# Nanobody edits against a DUF1488 domain-containing protein

The target is a bacterial DUF1488 domain-containing protein.

Target sequence: MRWVLEKHDLKFPDQAEKWDFDREVVVFFGQDGDSRVRCAISREALDDDFGGDNREKVEVFRENGAAIEQGARQKYAAGDTETDGSILIHSGELAKPRAARK

Starting nanobody, numbered sequentially along its chain: QVQLVESGGGVVQAGGSLRLSCAASGSVSRINIMAWYRQAPGNVRRLVAAINAVTGRTNYEDSVRGRFTISRDNAENTVSLQMNSLKPEDTAIYYCNVGLRGAEPFNFTHSWGQGTQVTVSS

The two are predicted to dock like this:
């Protein structure tokens, strides 16, 4: 029998993801109650974690949206935010683990 | 699936220190965030400190910032919480938690330890 953590249930009601040319990230927004939370995933993360090399990054984002949103929820729940309260997903954070080769 | 075992709890006087430890085993390669939560009687479980297993970045609840330090030993898949300058309001059950990465539906998003009691007497 167990109680589950009441959480920061980050919702993603907007489909307004966009490429930020200057920062090389895809920006998207979550909602926690009345608070809007700015989220981003780097070009490197899209390339490295989702095989996005040589592809349009917003398209790669859209193909993998559930996984990226889940990563944002985990980071938000753990307080793993930037100084301004936003969430930035870095390369490697959503990658599948590598298998040992021997 | 990841199993977590906490240790290091106990009774200490205000102003004292304790070090909590959490050893992770099982599918540990999927861990992307390791954290400590605590739950005082009659309250919800709240985040105390977290460390990002990929970047090494740490974060702390405001009430413990400067007093508590989270650290990770990658070789042993162990996360620790050094708690200094303890106050009676730090009394709680402390839980180890890991966030697991995965793109697939229904991957575990969290694993929890059993909890370890910390009691700070005045």
């Amino acid at each position: 029998m167990r109680w589950v953590l009441e959480k920061h249930d980050l919702k993603f009601p907007d489909q307004a993801e966009k490429w930020d040319f200057d920062r090389e990230v895809v920006v998207f927004f979550g909602q926690d109650g009345d608070s809007r939370v700015r989220c981003a995933i780097s070009r490197e993360a899209l390339d490295d974690d989702f095989g996005g090399d040589n592809r349009e990054k917003v398209e790669v984002f859209r193909e993998n949206g559930a996984a990226i949103e889940q990563g944002a929820r985990q980071k938000y729940a753990a307080g793993d935010t930037e100084t301004d309260g936003s969430i930035l997903i870095h390369s490697g954070e959503l990658a599948k683990p590598r298998a040992a080769r021997k | 699936q990841v199993q977590l075992v906490e240790s290091g709890g106990g009774v200490v006087q205000a102003g004292g220190s304790l070090r909590l430890s959490c050893a992770a085993s099982g599918s540990v390669s999927r861990i992307n965030i390791m954290a400590w939560y605590r739950q005082a009687p009659g309250n919800v479980r709240r985040l105390v400190a977290a460390i990002n297993a990929v970047t090494g970045r740490t974060n702390y609840e405001d009430s413990v910032r400067g007093r508590f330090t989270i650290s990770r030993d990658n070789a042993e898949n162990t996360v620790s919480l050094q708690m200094n300058s303890l106050k009676p309001e730090d009394t709680a059950i402390y839980y180890c938690n890991v966030g697991l990465r995965g793109a697939e539906p229904f991957n575990f998003t969290h694993s929890w330890g059993q909890g370890t009691q910390v009691t700070v007497s005045s």

Every structure here, and the effect of every edit, is computed rather than measured.

## CDR1 and CDR3

R30N: a better predicted binder. In the binder's CDR1, Arg30 rests against target Pro97, whereas Asn30 makes no lasting contact. The pose shifts, and binder Arg101 loses its hydrogen bond to the backbone of target Ala95. These losses do not explain the gain, but the candidate becomes the current lead.

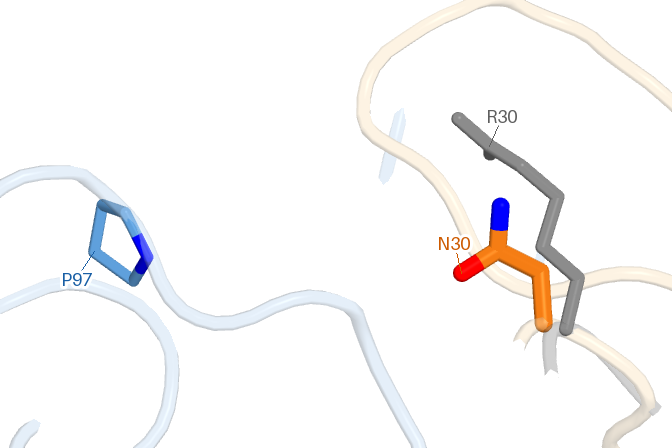
R30N near target Pro97, with the old side chain gray, the new one orange and the target's residues blue. Each close-up shows one of several predicted models, with close polar atoms joined by dashes; a bond that most other predictions lack is treated as absent in the text.

Predicted binding after L100D is about the same. Leu100 in CDR3 hydrogen-bonds through its backbone to target Gln74, which Asp100 only grazes. In the shifted pose, binder Arg101 gains backbone partners in target Leu94 and Ala95, while binder Arg57 stops packing against target Glu82. The changes may cancel out, and the edit is not kept.

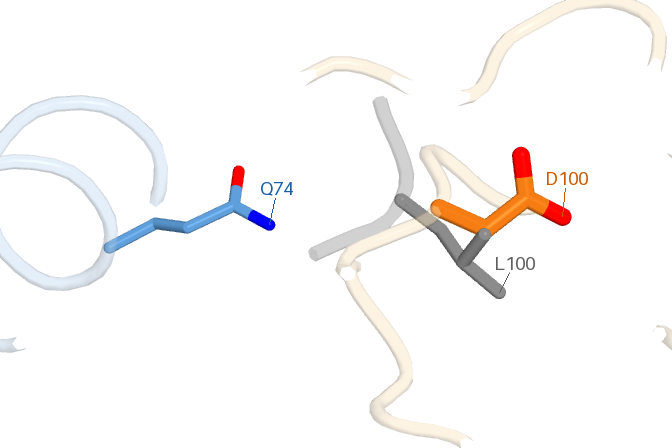
L100D beside target Gln74.

When introduced into this binder, I33T is predicted to impair binding severely. Ile33 in CDR1 lies against Lys75 and Ala78 of a target helix, and with threonine no reliable pose emerges. A smaller, more polar side chain probably covers this helical surface poorly, so isoleucine stays.

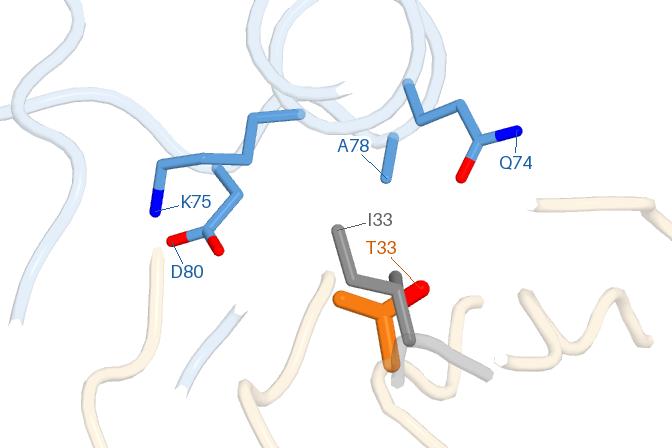
I33T with target Gln74, Lys75, Ala78 and Asp80.

The model suggests that I33V and F108M together leave affinity far lower than before. Valine shortens the side chain facing target Lys75 and Ala78, and methionine replaces a CDR3 ring lying on target Ala77 and Ala78. The complex cannot be placed with confidence. Both edits may weaken packing on the same helix, but their effects cannot be separated, and neither is kept.

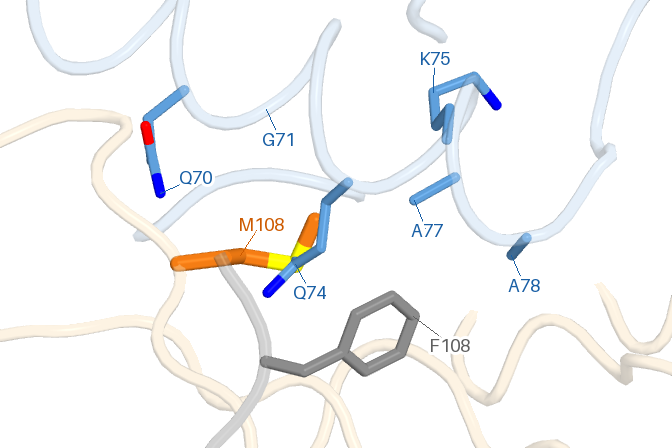
F108M laid onto the earlier design's pose, near target Gln74, Ala77 and Ala78.

I33R: a far worse predicted binder. The isoleucine contacts with target Lys75 and Ala78 give way to an uncertain pose. Arginine is long and positively charged, plausibly a poor match for a close nonpolar contact beside a lysine. The current lead stands.

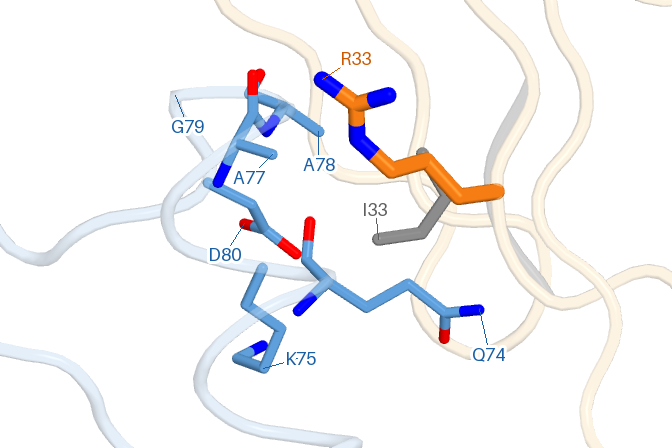
I33R laid onto the earlier design's pose, near target Lys75, Ala78 and Asp80.

Predicted binding after A103E and N107F, both in CDR3, is essentially unchanged. Ala103 brushes target Ala67, and Glu103 brushes Gln70 instead. Asn107 has no steady partner, whereas Phe107 settles on target Ala77. The pose shifts and binder Arg101 now packs against target Glu93, yet the added contacts bring no net benefit, and the pair is dropped.

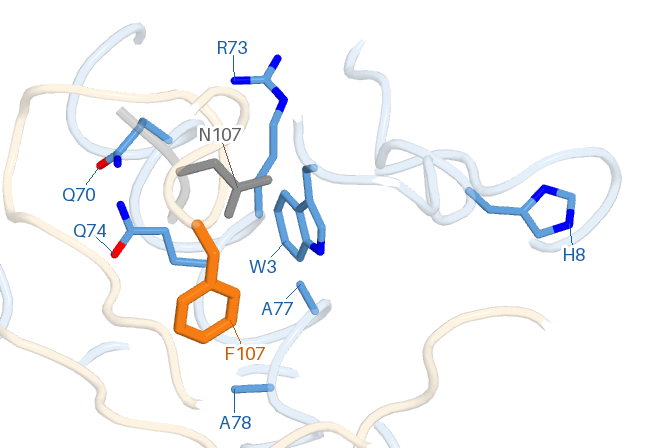
N107F among target Trp3, Arg73, Gln74 and Ala77.

When introduced into this binder, I33L is expected to impair binding greatly. Leucine matches isoleucine in size and hydrophobicity, yet no dependable pose remains to replace the packing on target Lys75 and Ala78. Taken with the other substitutions here, this suggests that the site needs isoleucine's particular shape, with both its length and its branch near the backbone. Ile33 is retained.

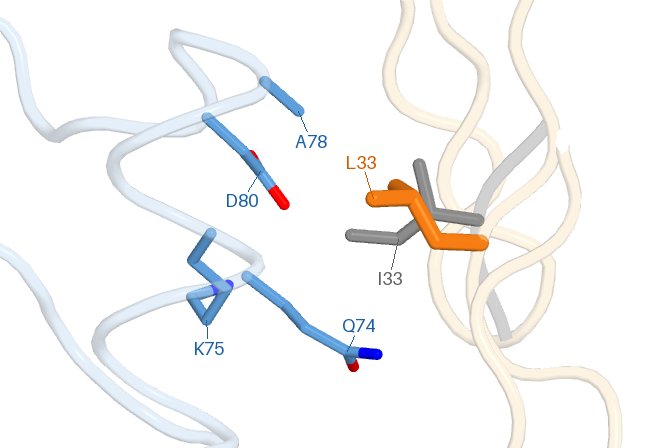
I33L with target Gln74, Lys75, Ala78 and Asp80.

## The target loops around Glu82 and Leu94

The model suggests that R57Y leaves affinity much lower than before. Arg57 in CDR2 packs against target Glu82, forms a salt bridge with it and hydrogen-bonds to the backbone of target Thr81. With tyrosine, the pose is no longer trustworthy. A neutral ring cannot supply the charge that this acidic loop appears to favor, and the edit is discarded.

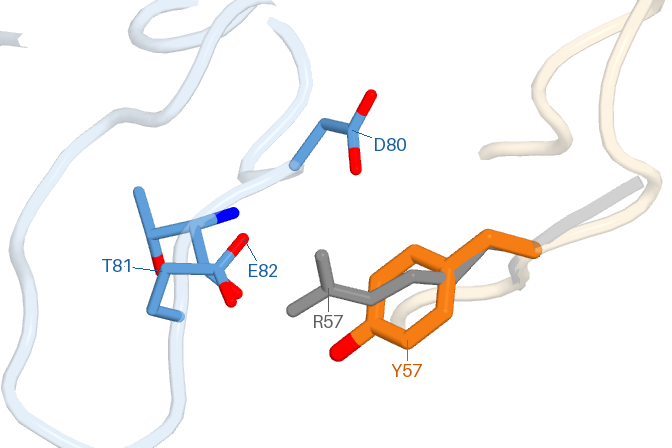
R57Y laid onto the earlier design's pose, beside target Asp80, Thr81 and Glu82.

R101V: a better binder by prediction. Arg101 in CDR3 only skims target Gln74, Gly92, Glu93 and Ala95, whereas Val101 packs against target Leu94. A compact hydrophobic contact seems to serve better than a flexible, loosely engaged side chain, even though binder Asn59 loses its hydrogen bond to the backbone of target Gly79. This candidate becomes the current lead.

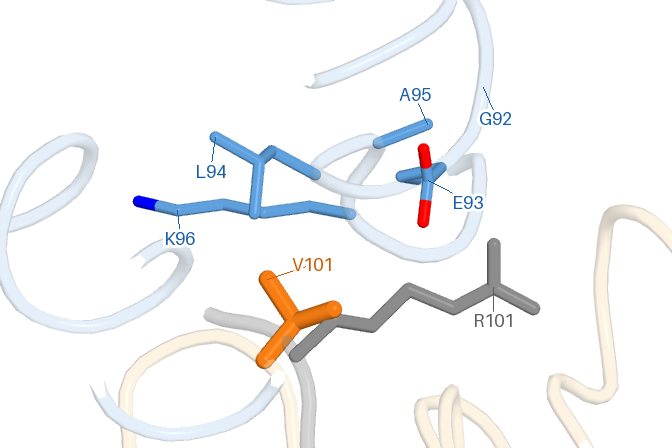
R101V beside the target loop from Gly92 to Lys96.

Predicted binding after R57Y, now made in the Val101 background, is weaker. Here Arg57 forms salt bridges with both Asp80 and Glu82 of the target and bonds to the Thr81 backbone, while Tyr57 only leans on Asp80. The shifted pose brings binder Leu47 onto target Trp3 and binder Thr55 onto target His90, but this packing apparently cannot replace the charge pairing. Arginine stays.

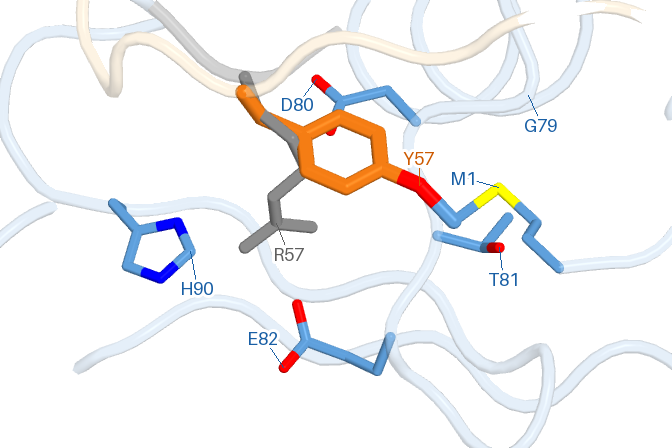
R57Y with target Asp80, Thr81, Glu82 and His90.

## Around target Gln74 and Pro97

When introduced into this binder, L100A and P105D have no appreciable effect on predicted binding. In CDR3, Ala100 loses the backbone hydrogen bond to target Gln74, and Asp105 gives up proline's faint touch on target Gln70. As the pose shifts, binder Thr55 and Phe108 gain packing on target His90 and Gln74, while binder Ala50 and Val101 lose theirs on target Ala78 and Leu94. The exchange appears even, and neither edit is carried forward.

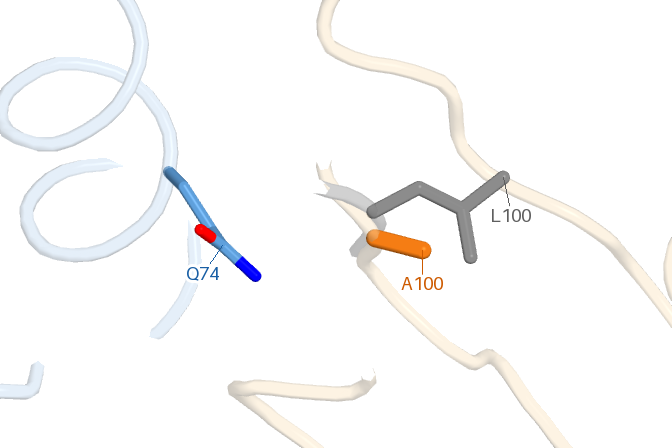
L100A beside target Gln74.

The model suggests that L100Y with E104S leaves affinity about where it was. Binder Leu100 and Glu104 make backbone hydrogen bonds to target Gln74 and Gln70, respectively, and neither replacement holds a steady contact. Binder Phe108 and His110 pack against Gln74 instead. CDR3 seems able to meet this helix in several comparable ways, and the current lead is unchanged.

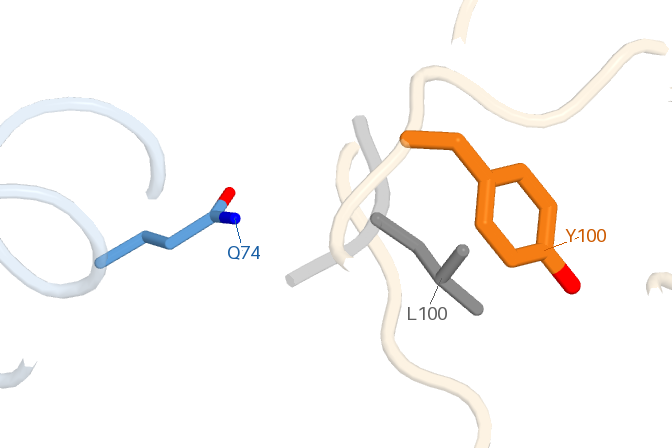
L100Y near target Gln74.

A50L with G102Y: a worse predicted binder. In CDR2, Ala50 sits on target Ala78, whereas Leu50 lies against Asp80. In CDR3, Gly102 has no stable contact, but Tyr102 packs on target Gln74 and Lys75, hydrogen-bonds to Asp80 and pairs backbones with Glu93. The shifted pose adds contacts elsewhere too, yet binder Ile33 loses its packing on target Gln74, Lys75 and Ala78. Added bulk may displace this important residue, although neither edit alone can be blamed. Both are dropped.

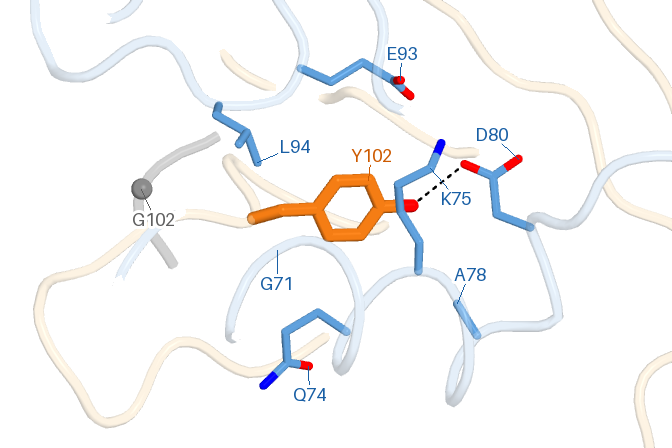
G102Y, with the old binder laid onto the new pose, among target Gln74, Lys75, Asp80 and Glu93.

Predicted binding after S29Y is stronger. Ser29 in CDR1 packs against target Pro97, which Tyr29 scarcely reaches. Elsewhere, binder Asn30 gains a hydrogen bond to the backbone of target Ala95, and binder Thr55 and Phe108 gain packing on target His90 and Gln74. The benefit therefore looks indirect, perhaps arising from how the loop sits. The candidate becomes the current lead.

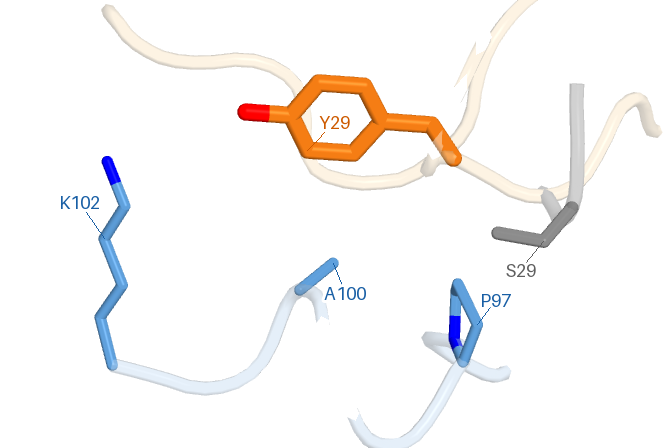
S29Y, with the old binder laid onto the new pose, near target Pro97, Ala100 and Lys102.

## CDR2 and the base of CDR3

When introduced into this binder, R57T is predicted to impair binding sharply. No credible pose survives the removal of the arginine that pairs with target Asp80 and Glu82 and bonds to the Thr81 backbone. Short threonine and bulky tyrosine both lack a positive charge, which points to charge as the likely requirement. Arg57 remains.

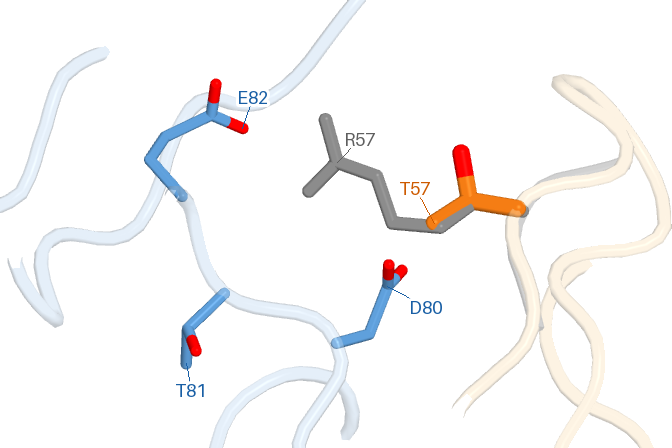
R57T laid onto the earlier design's pose, beside target Asp80, Thr81 and Glu82.

The model suggests that F108E and T109M together leave affinity higher than before. In CDR3, Glu108 gives up the phenylalanine's packing on target Gln74, and position 109 has no lasting contact as either threonine or methionine. The pose shifts, and the binder's framework gains contacts: Arg45 packs on target Trp3, and Arg46 forms a salt bridge with target Glu6. These may account for the gain, which cannot be assigned to either edit alone. Both enter the current lead.

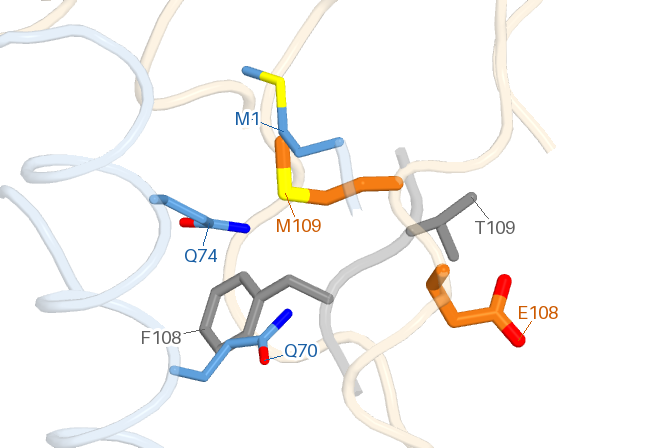
F108E and T109M, with the old binder laid onto the new pose, near target Met1, Gln70 and Gln74.

N52S: a much worse predicted binder. Asn52 in CDR2 packs on target Asp80 and hydrogen-bonds to both Asp80 and Glu93, linking two loops. Serine barely reaches either and is probably too short to span them. The pose also shifts, breaking the framework contacts with target Trp3 and Glu6, and the edit is not kept.

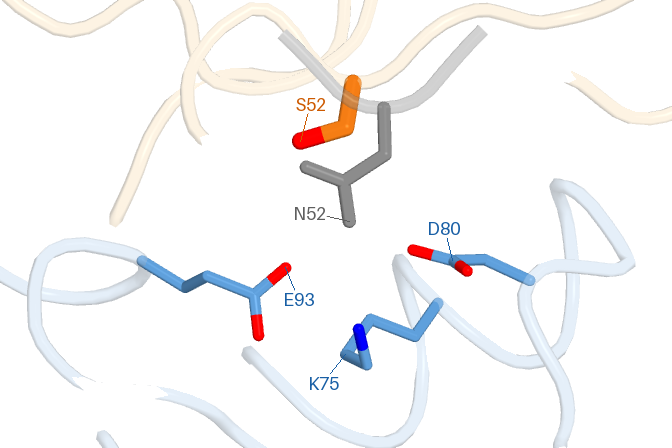
N52S with target Lys75, Asp80 and Glu93.

## What the target wants from a binder

The best design overall carries S29Y, R30N, R101V, F108E and T109M. It is predicted to bind far better than the starting nanobody, with a confidently modelled interface.

Final sequence: QVQLVESGGGVVQAGGSLRLSCAASGSVYNINIMAWYRQAPGNVRRLVAAINAVTGRTNYEDSVRGRFTISRDNAENTVSLQMNSLKPEDTAIYYCNVGLVGAEPFNEMHSWGQGTQVTVSS

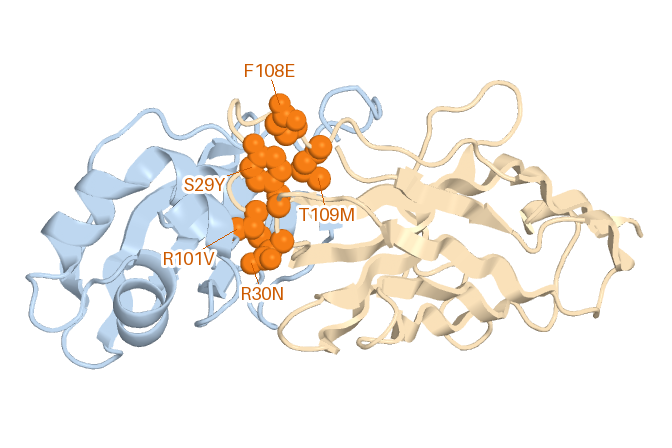
The final complex, with the target pale blue, the binder pale orange and the side chains that differ from the start shown as orange spheres.

The predictions favor a binder anchored by Ile33, Asn52 and Arg57. Position 33 calls for isoleucine's hydrophobic shape against target Gln74, Lys75 and Ala78. Position 52 calls for an amide that reaches both Asp80 and Glu93, and position 57 for a long, positive side chain facing Asp80 and Glu82.

Around these anchors, the predictions favor a compact hydrophobic residue at binder position 101 against target Leu94, and a pose that lets framework Arg45 and Arg46 meet target Trp3 and Glu6. Tyr29, Asn30 and the Glu108–Met109 pair are also favored, apparently through indirect effects, while position 100 tolerates varied side chains.

The changes to avoid, on these predictions, are replacing Ile33 even with leucine, shortening Asn52, removing the charge at position 57, and enlarging positions 50 and 102 together. New contacts seem to be worth little when they come at the expense of an anchor.